The starting design is a 64-residue helical minibinder that lays its third helix against the target, with support from its fourth. That target is a Planctomycete-type cytochrome c domain-containing protein from an Acidobacteriota bacterium. Nothing here rests on a binding experiment: every structure and outcome is computed.

Target sequence: MNDIKPIMDSNCIMCHGGPSPTAGRDFSTYAGVMTVVTPGDPNSRLIQMTRTGGAMHFYLNPNPDVRAQTIYDWIVTYAAPEQ

Starting binder: SDEEIERQVEELLAQMSPRVRRIVERMLAHASSTKQRLMIAQADLLFVQHGGDVEELEEFAAAQ

The predicted pose of the binder on its target:
Amino acid sequence: MNDIKPIMDSNCIMCHGGPSPTAGRDFSTYAGVMTVVTPGDPNSRLIQMTRTGGAMHFYLNPNPDVRAQTIYDWIVTYAAPEQ
Amino acid sequence: SDEEIERQVEELLAQMSPRVRRIVERMLAHASSTKQRLMIAQADLLFVQHGGDVEELEEFAAAQ
């Protein structure tokens, strides 16, 4: 998940990290991210939450469309590689 | 400064309907820093302003 790690670290783990991650979702680890990802699937929960119209989209500010596309490509194009 | 950030948070909350504000304030109660509070308030206001589903937002707040 090297492609998305900067996004997860900068935009997500403030809430989805640490000892009591929001909704029990820890996005600081590949295993945690994979709870909301189905490799190759554009309907993965992470995509649906971060795309335009998703509840987490604007958490990707200041570049939410670019960051959402990076997450999409990592899942759909590259099938969510661990590295 | 923390004072200026909290003023911005209040300005954002003031733009919300009473229902949306109550939802967002539940999310803010779990925030550990003023920076996190600002991020939540900014993102959630934008979500609602762009026609986001308030029921979906409430569901996230309840998952805290």

Along binder helix 3, Q36 and M39 meet the target around M14. Binder residues M39, I40, A43, L46 and H50 gather around the target's aromatic pair, F58 and Y59, while binder D44 hydrogen-bonds to Y59. The binder's F47 lies against the target loop at G54 and A55, and its F60, on helix 4, reaches target M49 and M56. Each design below is made from, and compared with, the best so far, called the working design.

Q: What does E11->L + A43->L do? Binder E11, on helix 1, has no lasting target contact, while A43 nestles against target F58 and Y59.

A: Predicted affinity is lower, and no reliable bound arrangement emerges. Leucine may be too large for the space beside the rings, though the other swap could contribute.

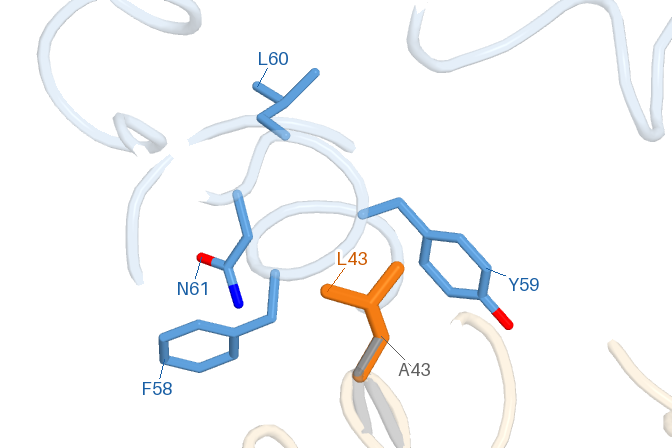
A43->L overlaid on the earlier pose near target F58, Y59, L60 and N61, with the old side chain gray, the new one orange and target residues blue. In every panel, a dashed line is a polar contact in that particular model; some don't hold up in repeat predictions, and the text doesn't count them.

Q: Binder L46 leans on target F58. What happens with L46->G?

A: The modelled interface deteriorates, leaving the binder's placement uncertain. Glycine removes the nonpolar side chain and tends to loosen helices, and either effect could be responsible.

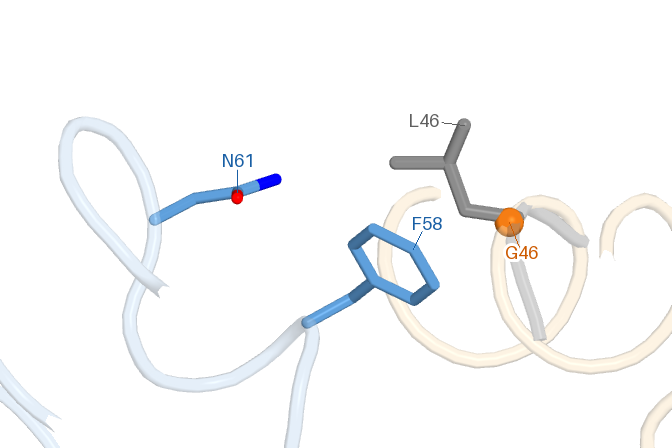
L46->G overlaid on the earlier pose, beside target F58 and N61.

Q: How about Q36->L + L46->W? Binder Q36 rests on target M14 and C15, and L46 on target F58.

A: This is a poorer predicted binder, with no dependable pose. Tryptophan may crowd F58, but the swaps cannot be judged separately.

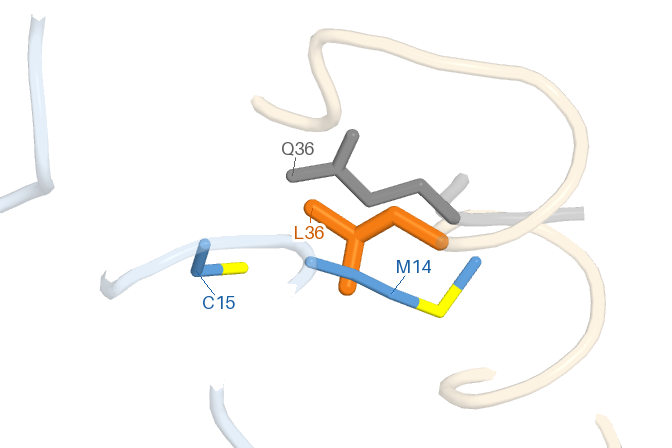
Q36->L next to target M14 and C15.

Q: Binder I40 touches target Y59, and binder F60 covers target M49 and M56. What comes of I40->Q + F60->D?

A: The result is a predicted loss, without a well-defined complex. Both swaps put polar groups into greasy contacts, where shedding water is probably costly.

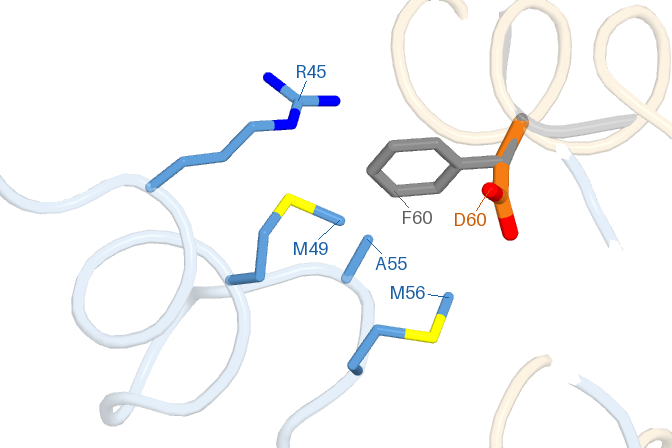
F60->D on the earlier pose, with target R45, M49, A55 and M56.

Q: Binder H30, on helix 2, makes no consistent contact with the target. Does H30->R matter?

A: Predicted affinity is about the same. Arginine also stays clear of the target, which likely explains the indifference. The working design keeps H30.

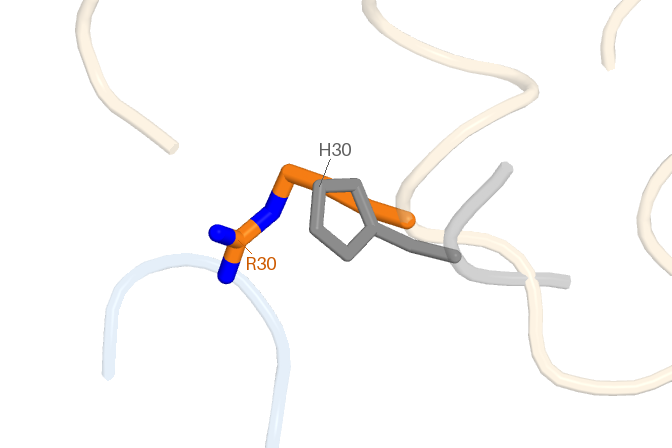
H30->R, with no target residue near enough to draw.

Q: What does I40->T do where the binder's isoleucine meets target Y59?

A: It gives a predicted loss, and the binder cannot be placed with confidence. Threonine keeps the branched shape but is smaller and more polar, suggesting that the ring needs nonpolar cover here.

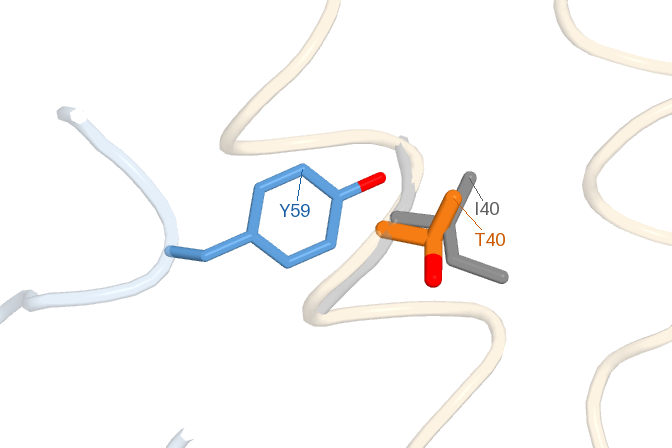
I40->T on the earlier pose, beside target Y59.

Q: How does Q36->L + L46->R fare, changing the binder's contacts with target M14 and C15 and with target F58, respectively?

A: Predicted affinity is lower, and the docking is unresolved. A charged arginine may suit F58 poorly, though Q36->L, also present in the tryptophan design, could share the blame.

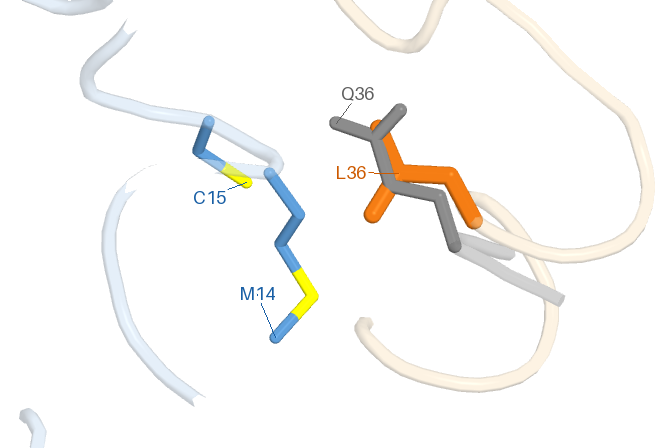
Q36->L with target M14 and C15.

Q: And L46->I + Q64->N? Binder L46 sits against target F58, while the terminal Q64 only grazes target T22.

A: The modelled interface deteriorates, and no trustworthy contacts can be read. Since Q64 is peripheral, the likelier cause is isoleucine, which branches closer to the backbone than leucine and may fit the ring differently.

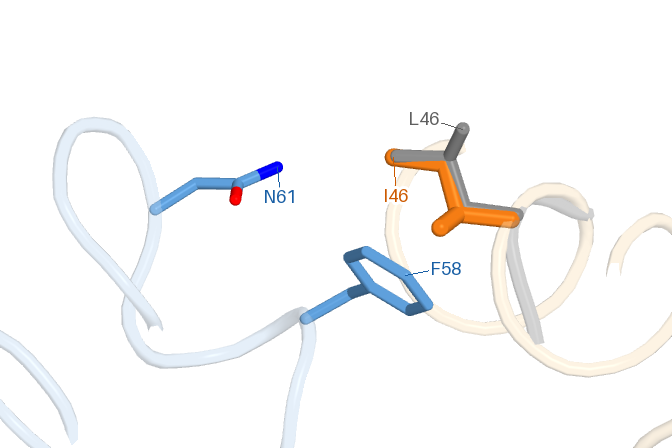
L46->I superimposed on the earlier pose, near target F58 and N61.

Q: Binder I40 and L46 contact target Y59 and F58, respectively. What follows from I40->Y + L46->Y?

A: A predicted loss follows, with no settled binding geometry. Aromatic rings can stack well, but these may be too bulky for their slots.

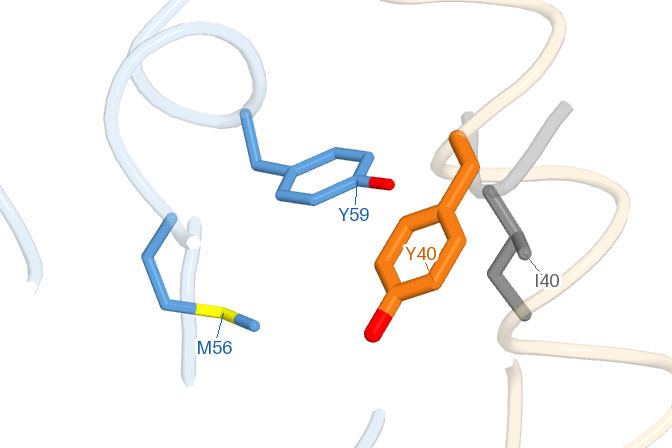
I40->Y alongside target M56 and Y59.

Q: What about A43->F + F60->L? Binder A43 faces target F58 and Y59, and binder F60 lies on target M49 and M56.

A: The pair makes a poorer predicted binder whose position is unclear. Together with the earlier leucine at 43, this hints at limited room there, although neither design changes that position alone.

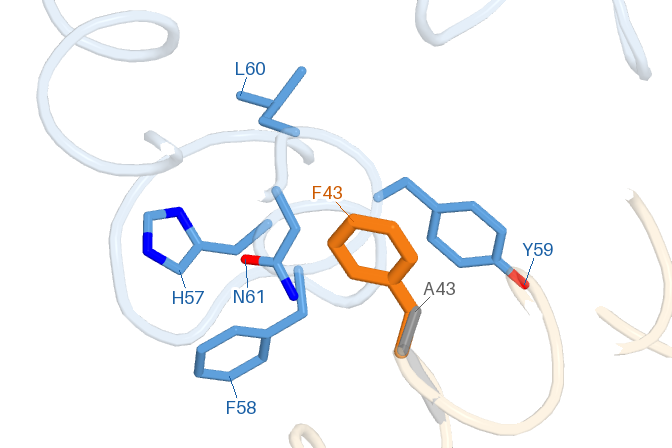
A43->F on the earlier pose, with target H57 through N61.

Q: Binder L46 presses on target F58, and binder A63 just brushes target A23. What is the effect of L46->F + A63->L?

A: Predicted affinity is lower, with no convincing pose to inspect. Every design replacing L46 has fallen behind, so leucine's particular shape may matter, though only the glycine swap stands alone.

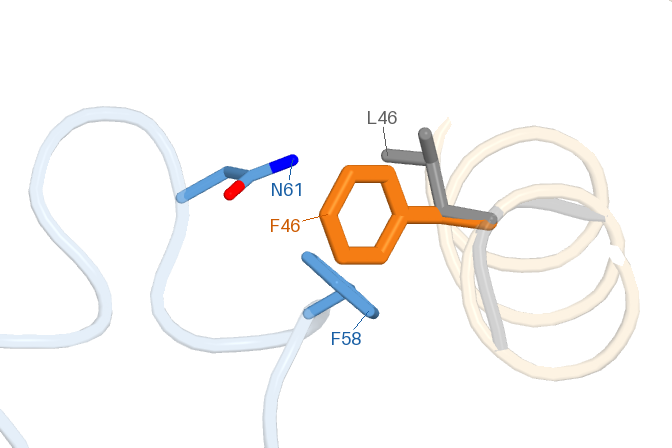
L46->F overlaid on the earlier pose, by target F58 and N61.

Q: What happens with Q36->V + H50->N? Binder Q36 contacts target M14 and C15, while H50, farther along helix 3, meets target F58.

A: The modelled interface improves, and this becomes the working design. V36 touches M14 but no longer C15, and N50 stays against F58. Compact, nonpolar valine may suit the methionine, or asparagine may fit more easily beside the ring. The contacts do not reveal which swap helps.

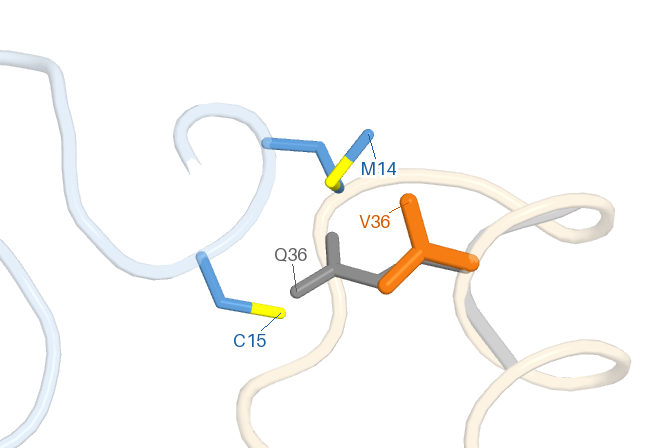
Q36->V beside target M14 and C15.

Q: Binder V36 now rests on target M14, and binder F47 on target G54 and A55. How does V36->T + F47->V compare?

A: It brings a large predicted loss and no reliable pose. Threonine adds a hydroxyl beside the methionine, while valine may be too short to cover the loop. Either or both could be at fault.

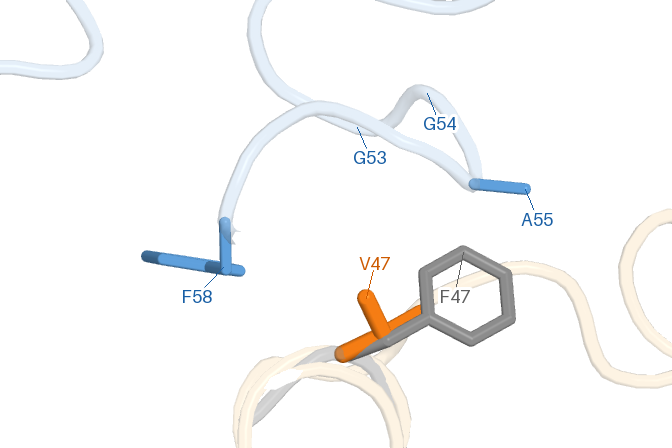
F47->V near target G53, G54, A55 and F58.

Q: What if binder F47, over target G54 and A55, takes the single swap F47->H?

A: Predicted affinity is essentially unchanged, so F47 stays. H47 keeps the contact with A55 but not G54, and binder D44 gains packing against target Y59. A flat, more polar ring can apparently do much the same job.

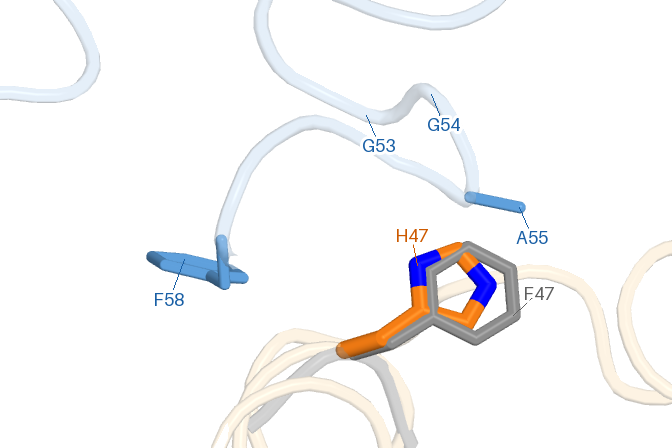
F47->H with target G53, G54, A55 and F58.

Q: Binder D44 hydrogen-bonds to target Y59. What does D44->G do?

A: This is a far poorer predicted binder, lacking a clear bound position. Losing the carboxylate, a good partner for a tyrosine hydroxyl, probably matters, though glycine may also weaken helix 3.

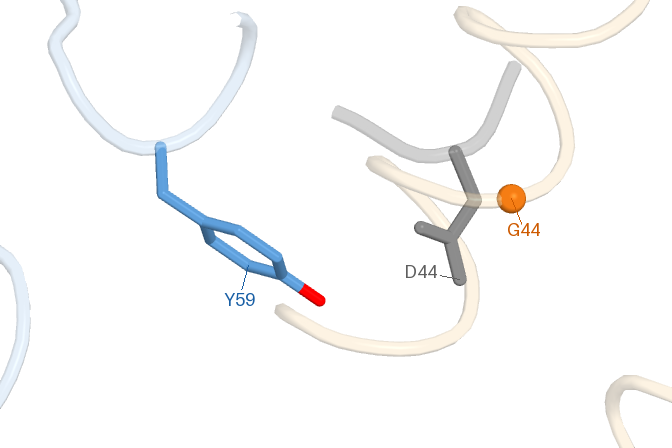
D44->G next to target Y59.

Q: In the working design, binder F60 touches target M49, A55 and M56. What comes of F60->L alone?

A: The predicted gain is large, and the swap is kept. L60 contacts only M56, so broader contact is not the explanation; leucine may simply sit more comfortably there. The earlier loss with A43->F + F60->L now points toward position 43, although that design also had different residues at 36 and 50.

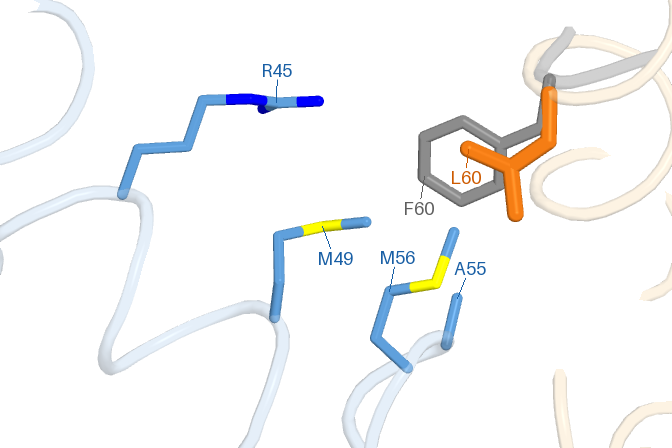
F60->L among target R45, M49, A55 and M56.

The best design overall carries Q36->V + H50->N + F60->L. It is a far better predicted binder than the start, and its confidently modelled interface includes a backbone-to-backbone hydrogen bond between binder A63 and target A23.

Final binder: SDEEIERQVEELLAQMSPRVRRIVERMLAHASSTKVRLMIAQADLLFVQNGGDVEELEELAAAQ

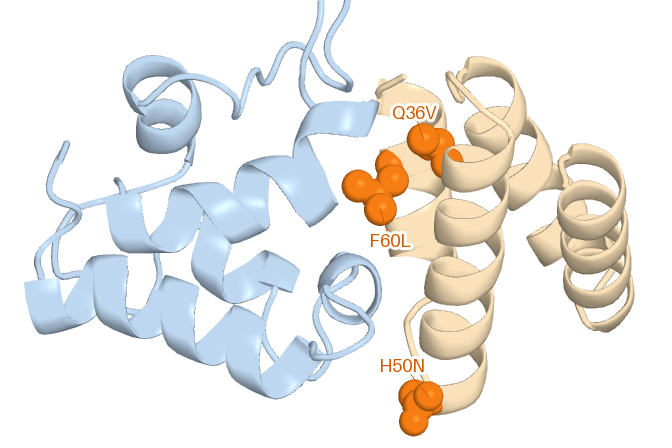
The final complex, with the target pale blue, the binder pale orange and side chains that differ from the start as orange spheres.

For this target, the predictions favor a helix fitted closely around F58 and Y59. On the binder, that means nonpolar M39, I40 and L46, a small residue such as alanine at 43, and D44 as a hydrogen-bond partner for the tyrosine. Single swaps support the roles of I40, D44 and L46, while the case for A43 comes from paired swaps and that for M39 from contacts alone.

Around this core, the predictions favor a flat ring at binder position 47, either phenylalanine or histidine, over the target loop at A55. They also favor binder V36 and N50 as a pair, and leucine over phenylalanine at binder position 60, against target M56. They argue against glycine at 44 or 46 and threonine at 40. More tentatively, they discourage extra bulk at 40, 43 or 46, and charged side chains at 46 or 60.